# Shaping an antibody against an HTH crp-type domain

The target is an HTH crp-type domain-containing protein from Gammaproteobacteria.

Target sequence: MIRSLAALVRRLSGNIRTLALKNIYSRLIHLLESRAQQEGDHRVIHERLTHQLMADMIGASREMVSRIMSDLSKGGYIETSRESICIKRRLPSGW

Starting antibody Fv, numbered sequentially along each chain: VH: QVQLVQSGAEVKKPGASVKVSCKAFGYTFTRSIIHWVRQAPGQGLEWVGWIFIGDDLWNYAQKFQGRVTMTRDTSISTAYMELSRLRSDDTAVYYCARLPFTPDIEDIWGQGTMVTVSS VL: DIQMTQSPSSVSASVGDRVTIACRASESIIKLLNWYQQRPGKAPQLLIYAANSLQSGVPSRFSGSGSGTDFTLTINSLQPEDFATYYCQQDSIIGSTFGGGTKLEIK

Structure prediction before any mutation:
């Protein structure tokens, strides 16, 4: 059960800065899902999406993108290489 | 050299506010997340909050919601933490820090700013 | 906020000993767990990130393990410079929490 991520979403309570972070997270997830292609049991993004490029595409800083990508990797949701991003598990729908 | 240099010690009365500054040197300030962490005398570390400098987005520990404000001025590479309605149990050393989330980035801590709240 | 419970609060040990420090999160934090060392009068310093990855320059006698809610820092063959206070830290995109600390003292 992915209880820790659900708890994090519940703790993103009601101020405008929390909504801004949630919006950035959602835009990044949408970007990743829109670019992923189904390959067997997992989904792969074959493009070279640098953190700076993703940041430019979603209107966030590179550091924000890097932090979100790092948390996703530590959680086992993604695995990155120079030329691809593999989505290992269903990405959390919100934070 | 990469470093964070904080403003000097402060003595305040209960009910006052304090604003601590943290100036960055030797790296691109807008490419950082600045944490604020405090430590009361003889006690452990307590996270106050953080600010994404490039996005000007912040989050605070629940204990400090409504009393703390974190800001930055990118033109002078400086982050700020302001704590209002001070109480005696706010007496602590306040650190700013650039804390990494990847293995190739060194953690950088300011020297700490002692804030003493006494009547 | 996620609570981090560290145990023991202090431990006495001798040079050459093996010491284990525990940290428990109030809910699963996956591997979003760091360990810090703090020497008296100094700012903290990162030892381990992502539960089990050593920071550059940290001696191999330090190791971290765990995932989910239960985490351990192990120091093999204590050296004189290892007598300090150790903190675990949960650290995620929404915020952070430190454990209460474990003071490691010379026996």

All structures here are computed rather than measured, so read every effect on binding as a prediction.

## The CDR3 loops and their neighbors

What does heavy-chain F101I, an aliphatic side chain in place of a ring in CDR-H3, do to binding? It is predicted to be harmless, and the starting design remains the incumbent, our best so far. F101 rests against target S66, R67 and S70, with backbone hydrogen bonds to S70 and K74. Isoleucine keeps only the S66 packing and the S70 bond, while heavy-chain R31 gains contact with target R62. The ring appears dispensable here.

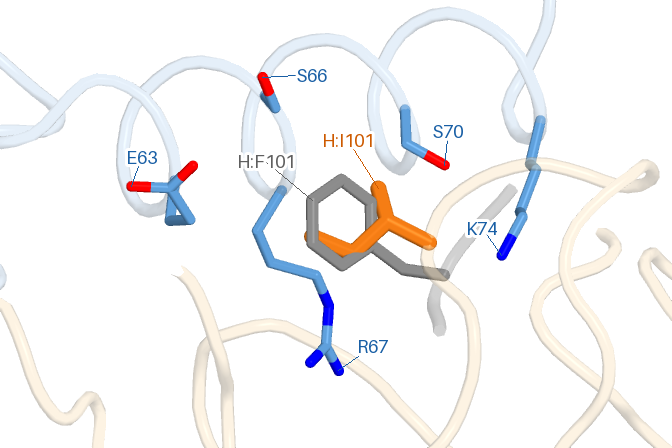
Heavy-chain F101I, with the old side chain in gray, the new one in orange, and target E63, S66, R67, S70 and K74 in blue. These views use one predicted model apiece and draw its polar contacts as dashes; the text follows the consensus of the predictions, so the two can differ.

How does CDR-L3 respond to light-chain I94P? This edit is predicted to destabilize the complex severely, so we leave it behind. I94 makes hydrophobic contact with target L8 and L12, whereas the proline variant cannot be placed reliably on the target. Proline restricts the backbone and removes its amide hydrogen, which may disturb the loop's shape.

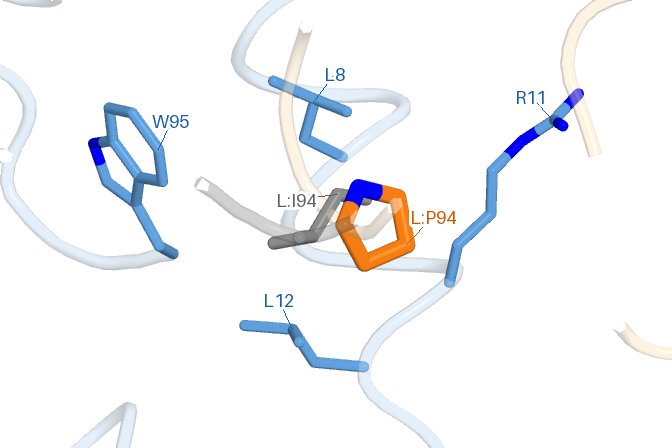
Light-chain I94P, overlaid on the earlier design's pose, with target L8, R11, L12 and W95.

And what about proline in CDR-H2, through heavy-chain F52P? It is predicted to be harmful, and phenylalanine stays. The ring lies against target M64 and R67, offering a broad face to their long side chains. With proline, no trustworthy binding arrangement emerges, so lost packing and an altered backbone both remain possible causes.

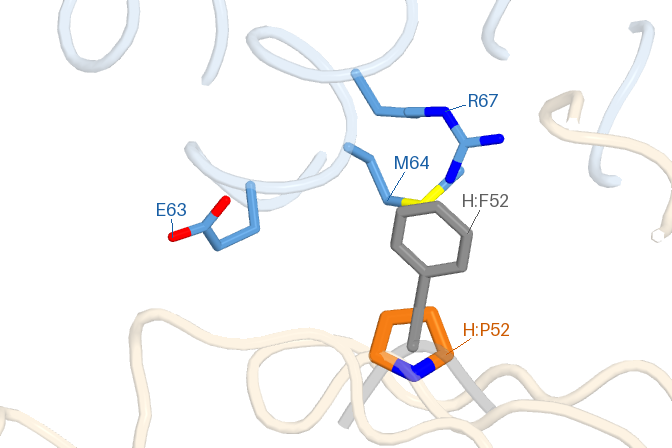
Heavy-chain F52P beside target E63, M64 and R67.

What happens when light-chain E27R reverses a charge in CDR-L1? The predicted effect is neutral, and the incumbent stands. E27 forms a salt bridge with target R11, which the new arginine only grazes. That bridge apparently contributes little, as is common when water can solvate both partners.

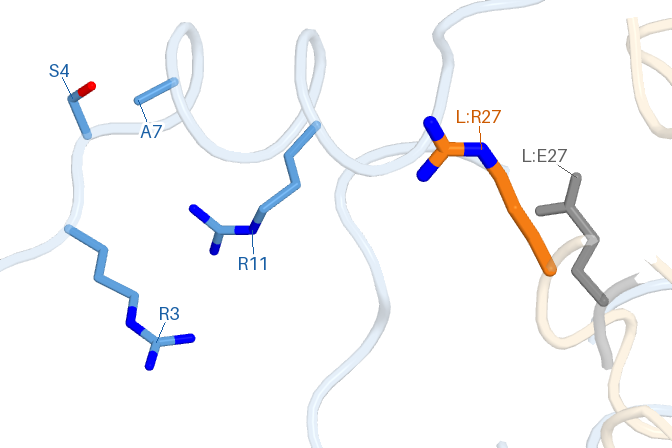
Light-chain E27R with target R3, S4, A7 and R11.

What would you expect from light-chain D91H, which removes a charge from CDR-L3? The edit is predicted to be very harmful and is dropped. D91 makes a salt bridge with target R67, and the histidine variant has no dependable modeled fit. A bulkier, mostly neutral ring is probably a poor partner for this arginine. Compare light-chain E27: salt bridges that look alike can differ greatly in how well they tolerate an edit.

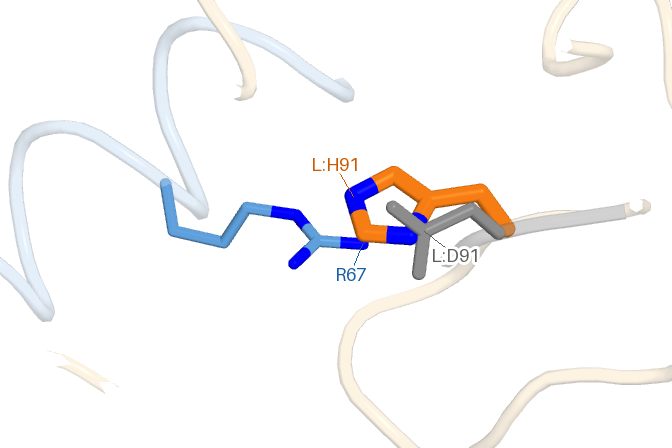
Light-chain D91H, overlaid on the earlier design's pose, with target R67.

Back in CDR-H3, what does the added hydroxyl of heavy-chain F101Y do? It is predicted to stabilize the complex, and this variant becomes the incumbent. Tyrosine preserves the packing against target S66 and R67 and the backbone hydrogen bonds to S70 and K74, though it no longer packs against S70. These contacts do not explain the gain. A ring with a polar tip may simply suit such polar surroundings better than phenylalanine or isoleucine.

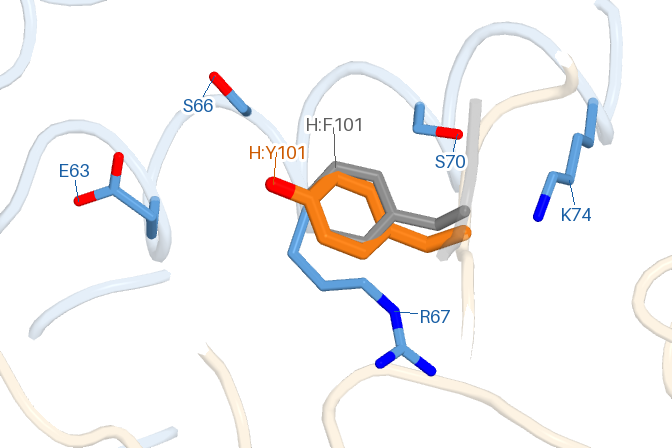
Heavy-chain F101Y among target E63, S66, R67, S70 and K74.

How does light-chain N52T/I94S fare, changing CDR-L2 and CDR-L3 together? The pair is predicted to be helpful, and both edits join heavy-chain F101Y in the incumbent. Light-chain position 52 has no lasting contact with the target before or after. By this stage light-chain I94 is modeled against target W95, rather than L8 and L12, and serine keeps that contact. Position 94 thus seems not to need hydrophobic bulk, which fits a backbone explanation for the proline result, but neither edit can be credited alone.

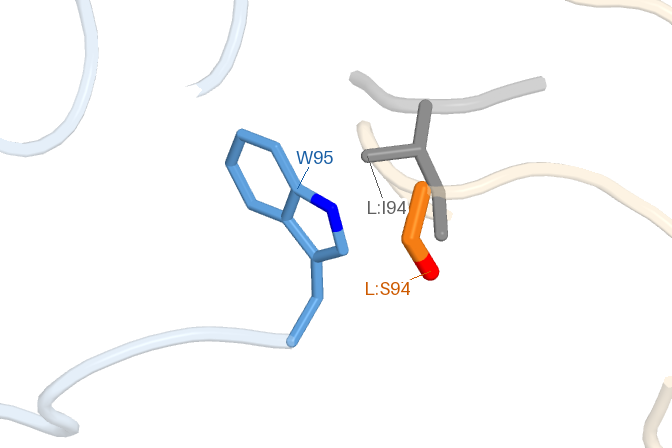
Light-chain I94S next to target W95.

## Around CDR-H1 and CDR-H2

What comes of a larger ring in CDR-H1, with heavy-chain H35Y? Predicted binding is essentially unchanged, so histidine stays. H35 only brushes target R67, while tyrosine reaches it with a hydrogen bond, and heavy-chain Y101 picks up packing against target E63. The new bond may merely repay the cost of taking polar groups out of water.

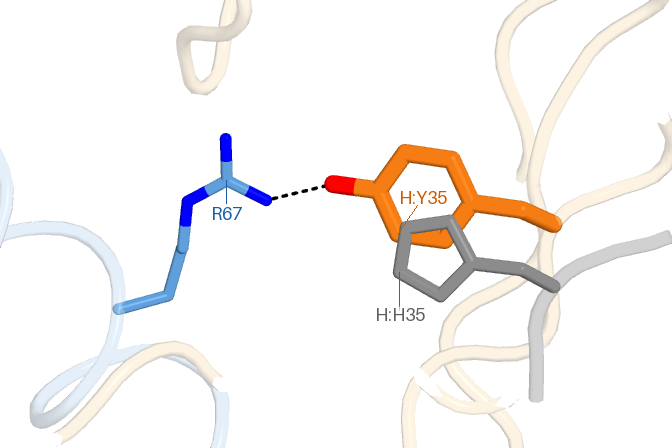
Heavy-chain H35Y with target R67.

What if heavy-chain D56W swaps a small acid in CDR-H2 for a large aromatic? This is predicted to destabilize the complex, and we keep the aspartate. Either residue makes only glancing contact with target R17, so direct contacts leave the result unexplained. Tryptophan may forfeit a longer-range attraction to the arginine while exposing a greasy surface.

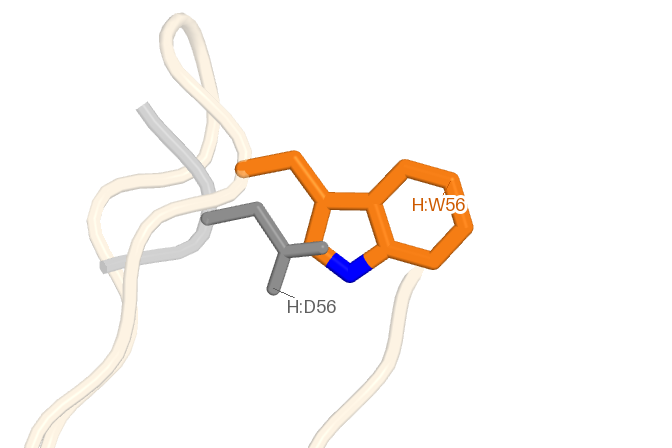
Heavy-chain D56W, with no target residue near enough to be drawn.

One position along, how does heavy-chain L57N, polar but similar in size, compare? It is predicted to be strongly harmful and is set aside. Leucine leans on target R17 in the incumbent, whereas asparagine lies against M64. Heavy-chain D55 loses its own contact with target M64, and light-chain I93 comes away from target L21 and W95. Losses in both chains suggest that the leucine helps seat the whole antibody.

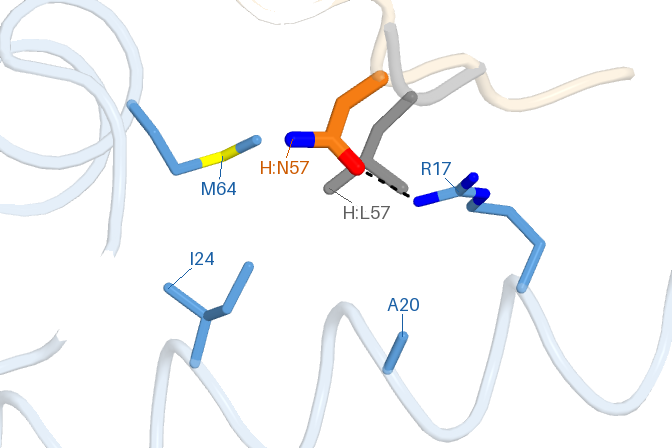
Heavy-chain L57N with target R17, A20, I24 and M64.

Where does heavy-chain L57K, with its long, charged side chain, leave us? With a large predicted destabilization, and the same incumbent. Leucine's contact with target R17 gives way to a complex too uncertain to interpret. Repulsion from that arginine is plausible, but since neutral asparagine also fares badly, the simpler inference is that this site favors a nonpolar side chain.

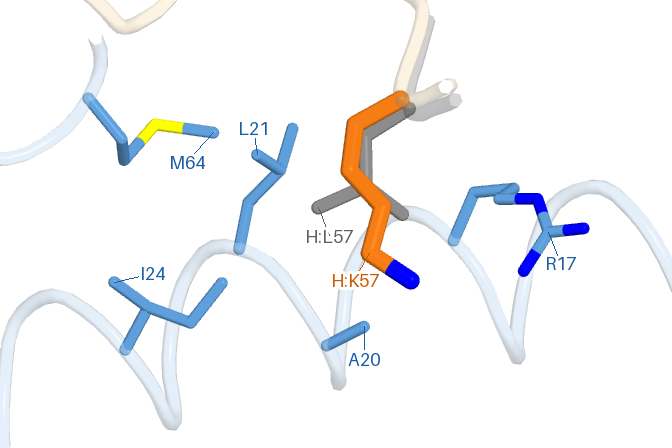
Heavy-chain L57K near target R17, A20, L21, I24 and M64.

## CDR-L1

What follows when light-chain I30G removes a side chain altogether? The edit is predicted to stabilize the complex greatly, and it is carried into the new incumbent. I30 presses against target G75, while glycine only skims K74 and G75. The added contacts appear across the interface: heavy-chain D56 gains a salt bridge and a backbone hydrogen bond with target R17, and heavy-chain L57 reaches target M64. Less bulk, or a freer backbone, may let the antibody settle into a better position.

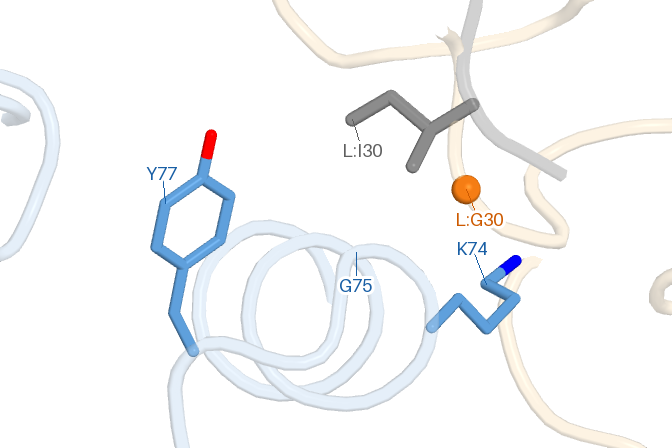
Light-chain I30G beside target K74, G75 and Y77.

## The heavy-chain loops and CDR-L3

How does a charge reversal in CDR-H1, heavy-chain R31D, play out? It is predicted to be harmless but brings no advantage, so it is not adopted. R31 sits near the like charge of target R62, yet packs against E63 and forms a salt bridge with it. Aspartate keeps the packing, loses the bridge and now has E63 as its like-charged neighbor. With opposite charges adjacent on the target, either choice is probably a compromise.

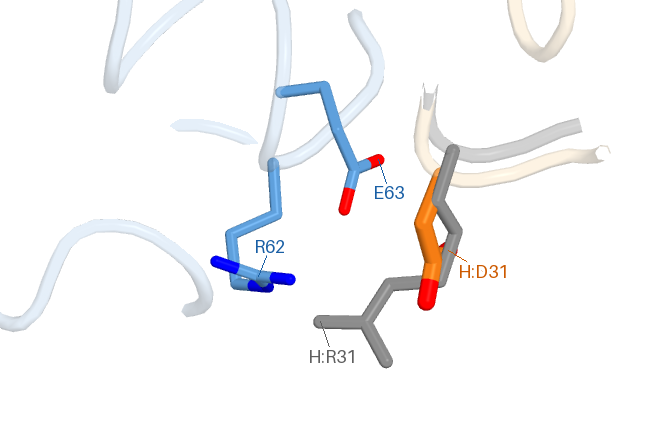
Heavy-chain R31D with target R62 and E63.

What is the effect of making CDR-H2 more hydrophobic with heavy-chain D55V? The edit is predicted to be harmful, and aspartate remains. D55 hydrogen-bonds to both the backbone and the side chain of target S61, and nestles against S61 and M64. Valine retains only the M64 contact. Elsewhere in the heavy chain, F52 gains target E63 as Y101 loses it, and W58 gains target G14. This rearranged packing apparently cannot replace the hydrogen bonds.

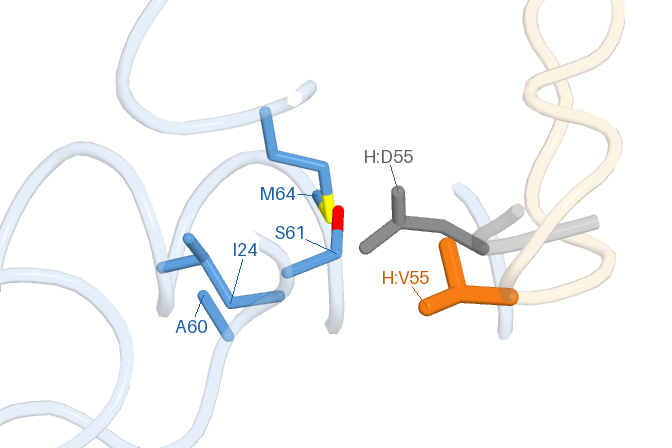
Heavy-chain D55V with target I24, A60, S61 and M64.

What about heavy-chain W58T, which shrinks a large CDR-H2 side chain? The prediction is a draw, and the incumbent keeps its tryptophan. W58 lies along target R17, while threonine makes a backbone hydrogen bond to T18. Heavy-chain L57 adds packing against target A20 and L21, and a backbone hydrogen bond to target R17 passes from heavy-chain D56 to heavy-chain M70. The region seems able to trade one set of contacts for another.

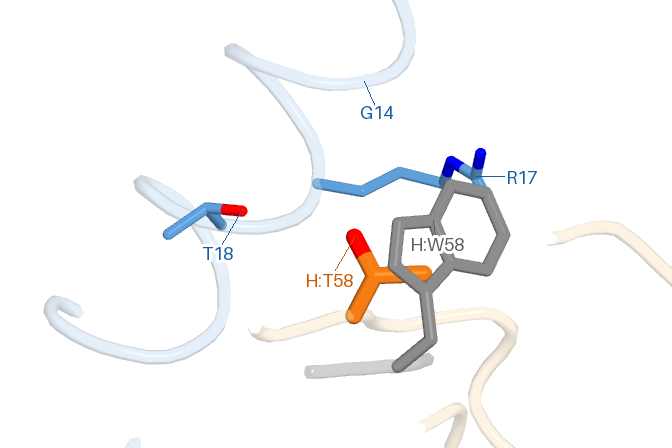
Heavy-chain W58T near target G14, R17 and T18.

What do we get from heavy-chain F52V/light-chain D91N, a smaller hydrophobe paired with a neutralized acid? Together they are predicted to destabilize the complex sharply, and neither is kept. Valine holds on to target M64 but loses the ring's contact with R67, while asparagine reduces the R67 salt bridge to a hydrogen bond. Light-chain I93 gains target M64, but heavy-chain D55 loses it, and heavy-chain Y101 loses target E63. A looser hold on R67 is a likely cause, though we cannot divide the blame between the edits.

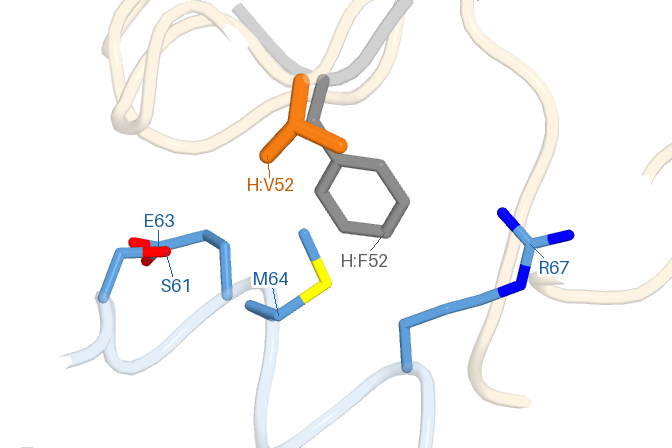
Heavy-chain F52V with target S61, E63, M64 and R67.

## The interface as a whole

The best design overall carries heavy-chain F101Y and light-chain I30G/N52T/I94S. Its interface is modeled with confidence, and it is predicted to bind far better than the start.

Final sequence: VH: QVQLVQSGAEVKKPGASVKVSCKAFGYTFTRSIIHWVRQAPGQGLEWVGWIFIGDDLWNYAQKFQGRVTMTRDTSISTAYMELSRLRSDDTAVYYCARLPYTPDIEDIWGQGTMVTVSS VL: DIQMTQSPSSVSASVGDRVTIACRASESIGKLLNWYQQRPGKAPQLLIYAATSLQSGVPSRFSGSGSGTDFTLTINSLQPEDFATYYCQQDSISGSTFGGGTKLEIK

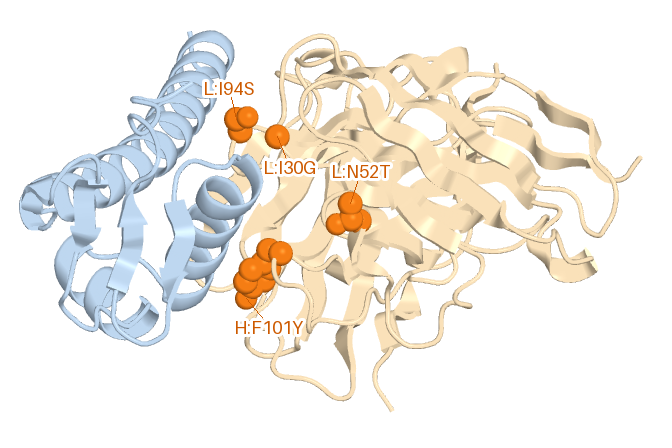
The whole final complex, with the target in pale blue, the antibody in pale orange and the side chains that differ from the start as orange spheres.

So what does this target want from a binder? The predictions favor surrounding target R67 with an acid at light-chain 91 and aromatic rings at heavy-chain 52 and 101, with tyrosine the best of those tried at 101. In heavy-chain CDR-H2, they favor a hydrogen-bonding aspartate at 55 for target S61, an aspartate at 56 for target R17, and a nonpolar residue at 57 against target R17 and M64.

On the light-chain side, they favor glycine at 30, near target K74 and G75, and accept serine at 94 against target W95. Light-chain I93 meets target L21, I68 and W95, and light-chain L32, Y49 and A50 gather around target K74, although no variant tests these positions.

The predictions argue against proline at heavy-chain 52 or light-chain 94, histidine at light-chain 91, polar residues at heavy-chain 57, and hydrophobic replacements for the CDR-H2 aspartates. They are indifferent to the edits tried at light-chain 27 and heavy-chain 31, 35 and 58, where contacts come and go with little change in predicted binding.